# Replacements in a minibinder against an HPr family protein

The target is an HPr family phosphocarrier protein from Sporolactobacillus.

Target sequence: MKSIFSFKVYAVAFHVKQMIRFYRYCEKMQQTVYVYGKSKVEQIHQLPELLSVLIANLSRDEECLVVVEGDKAGQLKNVLATLRKRMVLENKAVCFA

Starting binder: NKLEYFVSKLKEAVENGDEAAIPSTLEKAISYFRKNGYKSEDDLIDVLAEIVEAVIEAARKRQ

The two are predicted to dock like this:
């Protein structure tokens, strides 16, 4: 059964390593990734495309919506949650420092 | 060094609004570090993250 989930990416709290690791899991599991920015919507087929869209939108302090679709999207939602738990310590330093 | 080179090229592309130069420069950086610099996938991820963070932060400060 195909599922879909999405999450926002902001320049203020952007964690490039987390995003790259998450995308590599999506790529390995052959799930479809889209990035919705203010000026463009792109389906992402490889890492340079992902980073290019993120650079273009986050450089203008504009948020992006990342959408994941596929029969394993639910598993990737759990992967993202796990990656975010590891980042909470880093985000606490950024947010409260 | 090559990290500073790629950061500089990407900053220039963002500053000039050269949309095509951003993905092409990133592809070159990935190719270069795969051939010449990284020992593992994590090392490649670290280098790419450093490049992207530097470019985004520099561009946001110029707003």
């Amino acid at each position: 059964m195909k599922s879909i989930f999405s999450f926002k990416v902001y320049a203020v709290a952007f964690h490039v390593k987390q995003m790259i690791r998450f995308y590599r899991y999506c790529e390995k599991m052959q799930q479809t990734v889209y990035v919705y920015g203010k000026s463009k919507v792109e389906q992402i087929h490889q890492l340079p495309e992902l980073l290019s869209v993120l650079i273009a939108n986050l450089s203008r302090d504009e948020e992006c919506l990342v959408v994941v679709e596929g029969d394993k999207a639910g598993q990737l939602k759990n992967v993202l949650a796990t990656l975010r738990k590891r980042m909470v310590l880093e985000n606490k330093a950024v947010c409260f420092a | 060094n090559k990290l500073e080179y790629f950061v500089s090229k990407l900053k220039e592309a963002v500053e000039n609004g050269d949309e095509a130069a951003i993905p092409s420069t990133l592809e070159k950086a990935i190719s270069y570090f795969r051939k010449n610099g990284y020992k593992s996938e994590d090392d490649l991820i670290d280098v790419l993250a450093e490049i992207v963070e530097a470019v985004i932060e520099a561009a946001r400060k110029r707003q």

All structures and binding outcomes here are computed predictions, not measurements.

## L26R and V55T

Do L26R and V55T weaken binding?

Result: Yes, predicted binding is far weaker, so the starting design remains the running best. No reliable pose emerges. Binder Leu26 lay against target Pro48, Leu51 and Ser52, a largely nonpolar patch that probably resists a charge, though V55T may contribute.

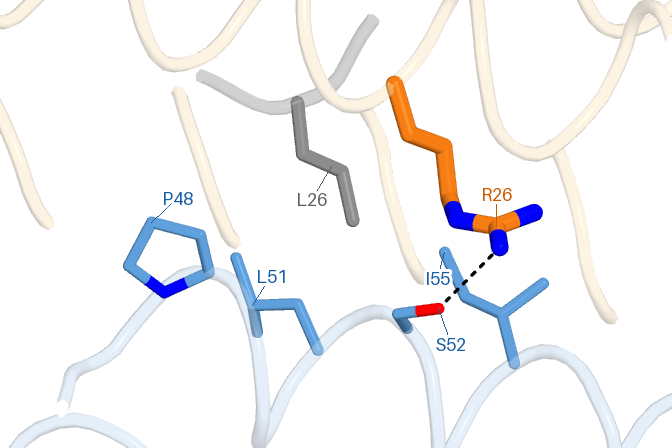
L26R is shown with the old side chain gray, the new orange, and target Pro48, Leu51 and Ser52 blue. Each close-up shows one of several predicted models, with close polar atoms joined by dashes; the discussion ignores those that don't recur across predictions.

## P23H and V52R

How do P23H and V52R rate as modifications?

Result: Very harmful, most likely, with no dependable pose predicted. Binder Pro23 touched target Ser52, while binder Val52 nestled among target Val16, Leu51 and Ile55, where a long, charged arginine plausibly fits poorly.

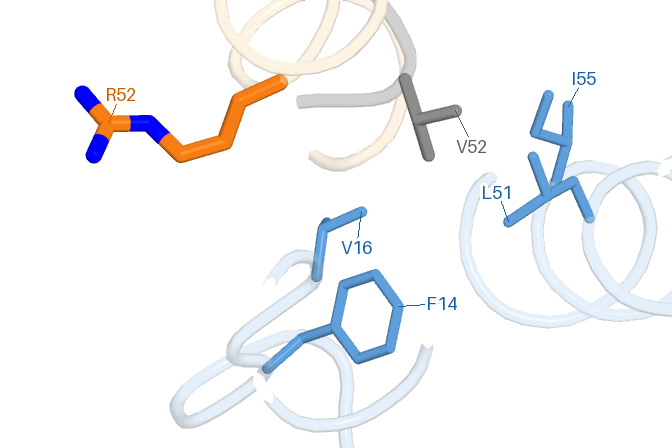
V52R is overlaid on the earlier pose, beside target Val16, Leu51 and Ile55.

## V14T and E41V

How do V14T and E41V affect the bound state?

Result: It is predicted to be essentially unaltered, and neither is kept. Binder position 14 still grazes target Ile55 and Ser59. Binder Val41 rests against target Arg24 where glutamate formed a salt bridge, suggesting that bridge is dispensable.

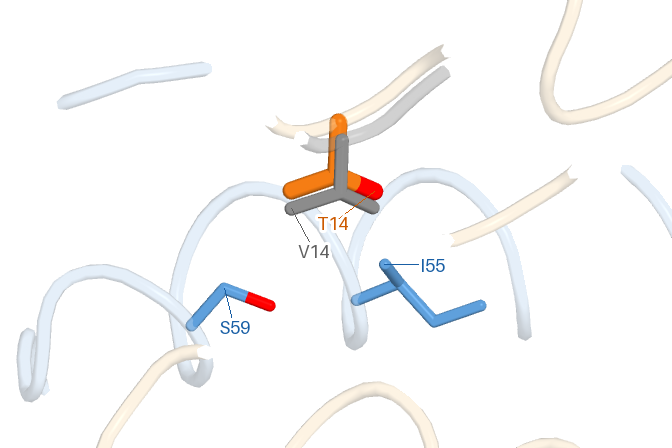
V14T appears with target Ile55 and Ser59.

## A49V and Q63D

Are A49V and Q63D likely to hurt the interaction?

Result: Yes, they are predicted to hurt it. Binder Val49 retains alanine's contacts with target Val16 and Lys17, but binder Asp63 loses glutamine's faint contacts. Packing against target Ala11 and Phe14 also disappears, perhaps because the bulkier valine shifts the binder's third helix.

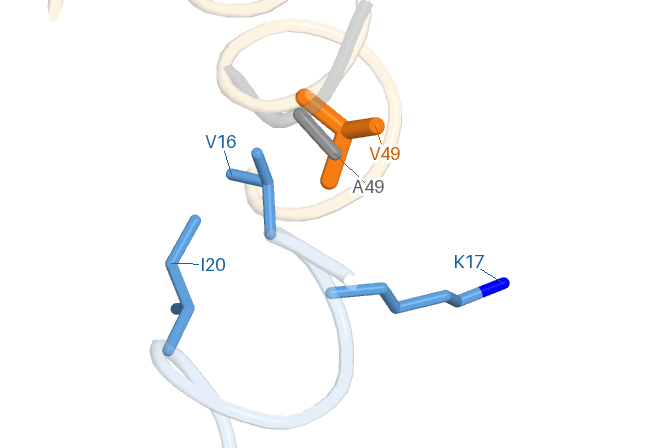
A49V appears with target Val16, Lys17 and Ile20.

## L26F and E27T

Do L26F and E27T weaken binding?

Result: No, predicted binding is stronger, and this variant becomes the running best. In the binder's second helix, Phe26 keeps target Pro48 and Leu51 and reaches Ile55. Binder Thr27 gives up glutamate's hydrogen bond to target Gln46. The ring may cover the nonpolar patch better, though neither replacement is tested alone.

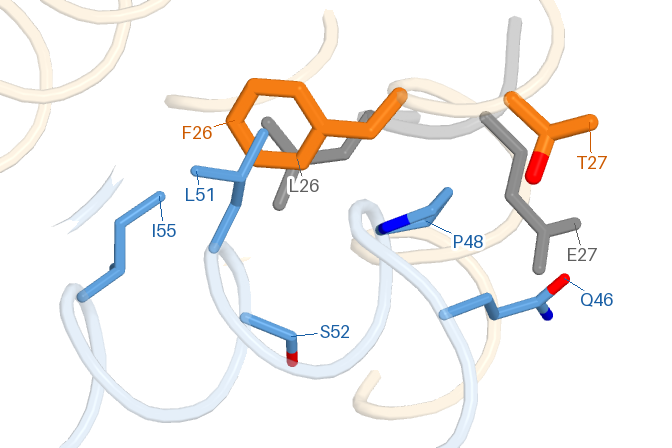
L26F and E27T appear with target Gln46, Pro48, Leu51 and Ile55.

## I22M and P23T

How do I22M and P23T rate as modifications?

Result: Beneficial to predicted binding, and both are carried forward. Binder Met22 extends beyond target Ser52 to Ile55 and Ala56. Binder Thr23 hydrogen-bonds to target Ser52 through both backbone and side chain, where proline only packed. Longer reach and added polar pairing may both help.

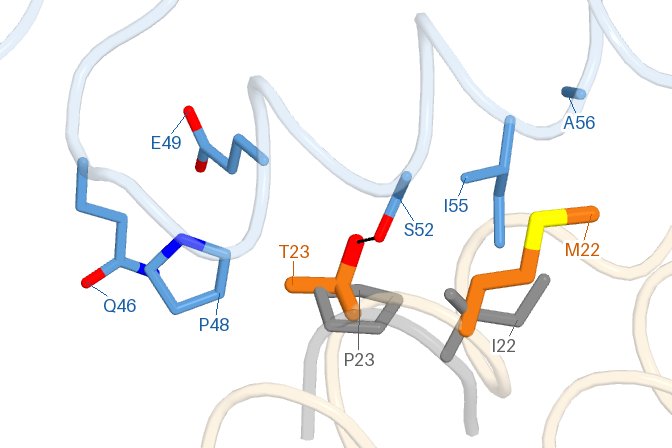
I22M and P23T appear with target Ser52, Ile55 and Ala56.

## E19A and L48E

How do E19A and L48E affect the bound state?

Result: The modelled complex is greatly destabilised. Binder Ala19 loses the salt bridge to target Lys40, while binder Glu48 brings charge near target Ile20 and Leu47, which leucine merely brushed. Either could be costly.

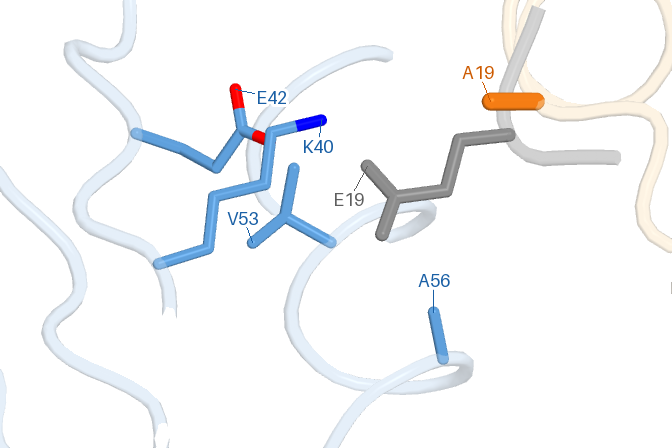
E19A appears with target Lys40, Glu42 and Ala56.

## E19Q and E41D

Are E19Q and E41D likely to hurt the interaction?

Result: No, the predicted interaction stays about the same, as the running best stands. Binder Gln19 exchanges the bridge to target Lys40 for a hydrogen bond to target Glu42, previously a like-charged neighbour. The shorter binder Asp41 scarcely reaches target Arg24. Gains and losses may cancel.

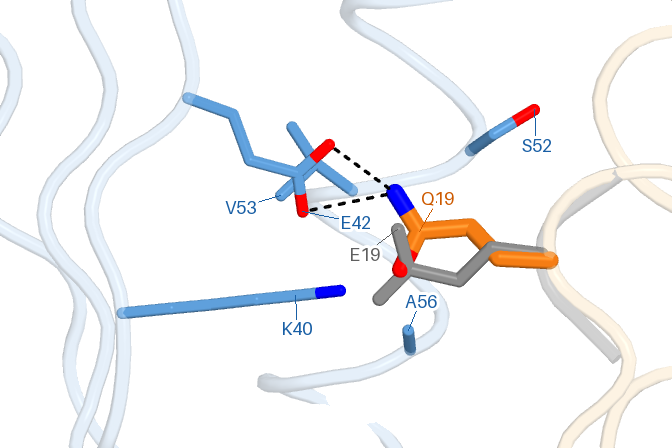
E19Q appears with target Lys40, Glu42 and Ser52.

## Y5D and V14A

Do Y5D and V14A weaken binding?

Result: No, computed binding is stronger, and both join the running best. In the binder's first helix, position 5 has no lasting target contact either way, and Ala14 touches target Ile55 less than valine did. Binder Leu48 and Val52 gain packing against target Leu51, and binder Val55 against target Ile55. Any benefit seems indirect.

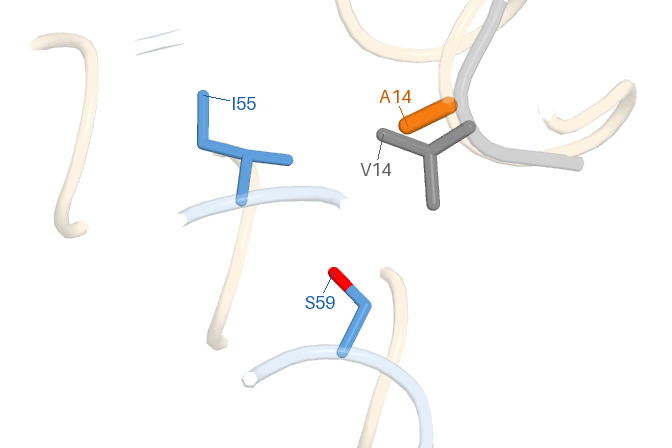
V14A appears with target Ile55 and Ser59.

## F26R and A49W

How do F26R and A49W rate as modifications?

Result: Very harmful, according to the prediction, which finds no convincing pose. Charge replaces the binder ring that covered target Pro48, Leu51 and Ile55. Tryptophan may also overcrowd the spot where binder Ala49 met target Val16 and Lys17.

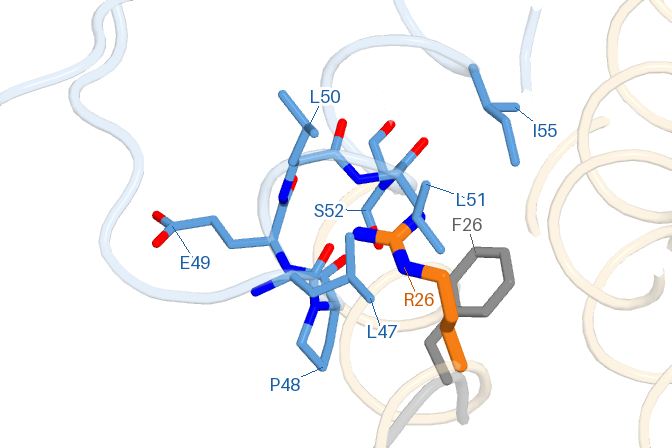
F26R is overlaid on the earlier pose, beside target Pro48, Leu51 and Ile55.

## E19A and T23N

How do E19A and T23N affect the bound state?

Result: It is predicted to be destabilised. Binder Ala19 cannot pair with target Lys40. Binder Asn23 keeps the backbone hydrogen bond to target Ser52 but loses the side-chain one, along with packing against target Glu49. Both polar losses may matter.

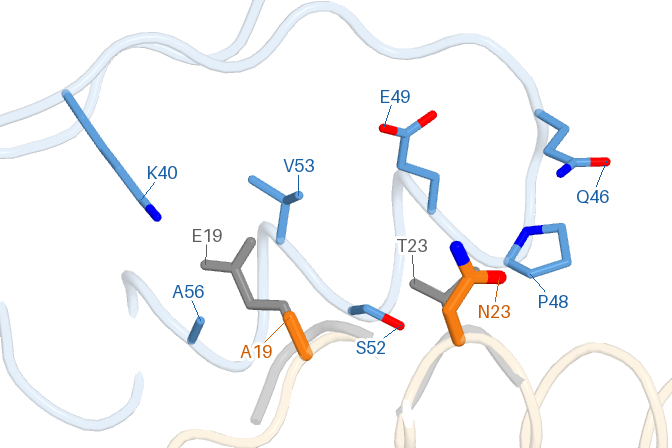
E19A and T23N appear with target Lys40, Glu49 and Ser52.

## E53R and I56D

Are E53R and I56D likely to hurt the interaction?

Result: Yes, they are expected to hurt it badly. Binder Arg53 loses contact with target Val16, and binder Asp56 abandons isoleucine's packing against target Phe14, Ile55 and Leu58. A short carboxylate probably suits this greasy surface poorly.

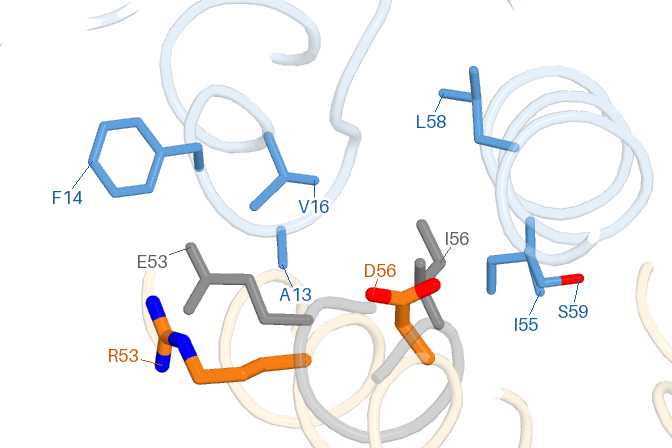
E53R and I56D appear with target Phe14, Val16, Ile55 and Leu58.

## F26L and I30Q

Do F26L and I30Q weaken binding?

Result: Yes, predicted binding is weaker. Binder Leu26 falls short of target Ile55, and binder Gln30 trades packing against target Pro48 for a hydrogen bond to target Arg24. That bond apparently cannot repay the lost nonpolar contact.

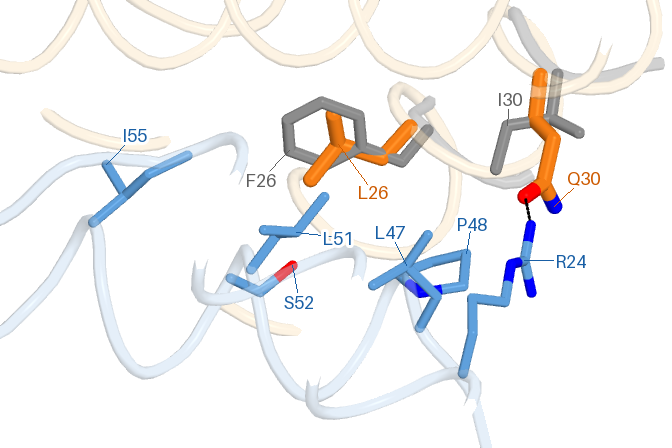
F26L and I30Q appear with target Arg24, Pro48 and Ile55.

## F26I and V55L

How do F26I and V55L rate as modifications?

Result: Very harmful to modelled binding. Binder positions 26 and 55 both stop packing against target Ile55. Both remain hydrophobic, so side-chain shape appears to matter too.

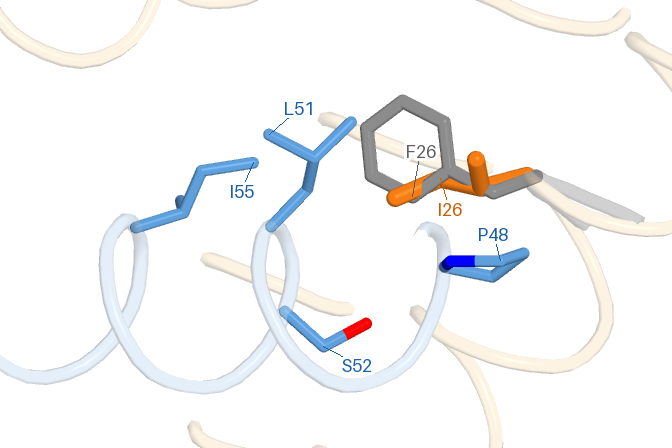
F26I appears with target Pro48, Leu51 and Ile55.

## E41M and R60K

How do E41M and R60K affect the bound state?

Result: The computed complex is destabilised. Binder Met41 touches target Arg24 without a salt bridge. Binder Lys60 pairs with target Asp61 instead of Glu62 and loses arginine's hydrogen bonds to the target backbone at Leu58 and Asp61. Positive charge alone may not suffice there.

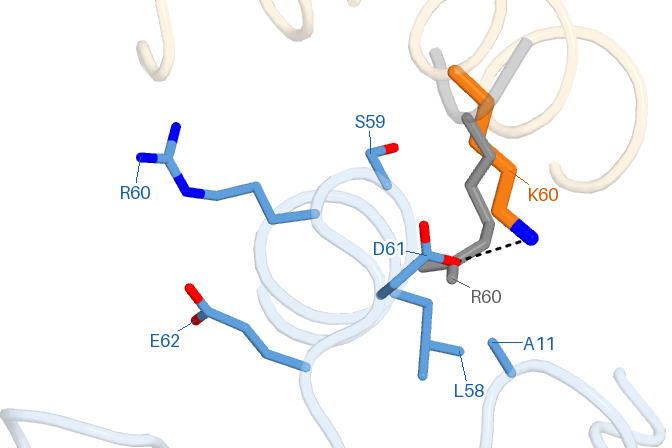
R60K appears with target Leu58, Asp61 and Glu62.

## F26S and I56M

Are F26S and I56M likely to hurt the interaction?

Result: Yes, the predicted damage is large. Binder Ser26 still meets target Pro48 and Leu51, and binder Met56 still meets target Phe14 and Leu58. Both lose target Ile55, probably leaving the nonpolar patch poorly covered.

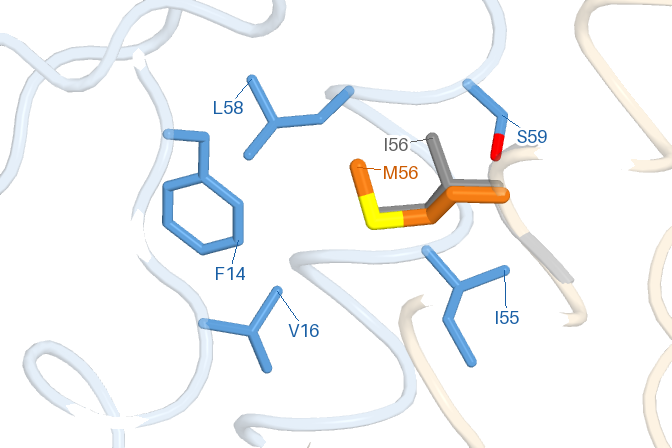
I56M appears with target Phe14, Ile55 and Leu58.

## E41Y and V52I

Do E41Y and V52I weaken binding?

Result: Yes, predicted binding is much weaker. Binder Tyr41 swaps a salt bridge for packing against target Ile20 and Arg24, while binder Ile52 keeps valine's partners. Binder Leu48 and Val55 lose target Leu51 and Ile55, respectively. Added bulk may disturb the fit, but the contacts do not explain so large a drop.

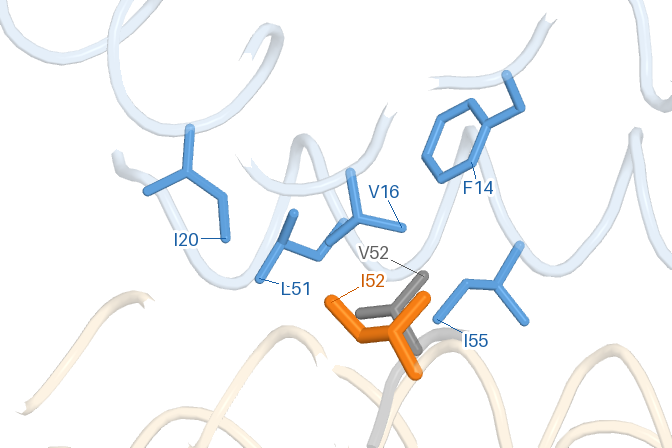
V52I appears with target Val16, Leu51 and Ile55.

## What does this target want from a binder?

The overall best design carries Y5D, V14A, I22M, P23T, L26F and E27T, and is predicted to bind far better than the start.

Final binder: NKLEDFVSKLKEAAENGDEAAMTSTFTKAISYFRKNGYKSEDDLIDVLAEIVEAVIEAARKRQ

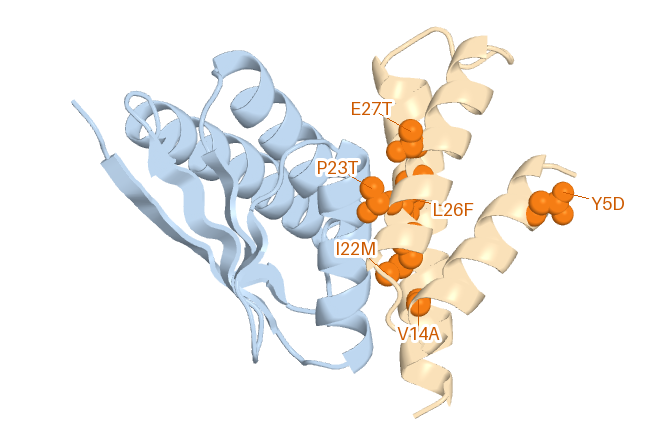
The final complex shows the target pale blue, the binder pale orange and the replaced side chains as orange spheres.

The predictions favor close nonpolar packing around target Leu51 and Ile55, supplied by the binder's aromatic Phe26, flexible Met22 and aliphatic Leu48, Val52, Val55 and Ile56. Around this core, they favor a binder with small residues at 14 and 49, threonine at 23 to bond with target Ser52, glutamate or glutamine at 19, and arginine at 60 to reach the target backbone. Binder Asp42 and Asp46 pair with target Arg21 and Lys17, though neither is varied.

They disfavor charge at binder positions 26, 48, 52 and 56, extra bulk at 49, 52 and 55, and loss of the ring at 26. Because every variant pairs two replacements, these preferences for single positions remain inferences.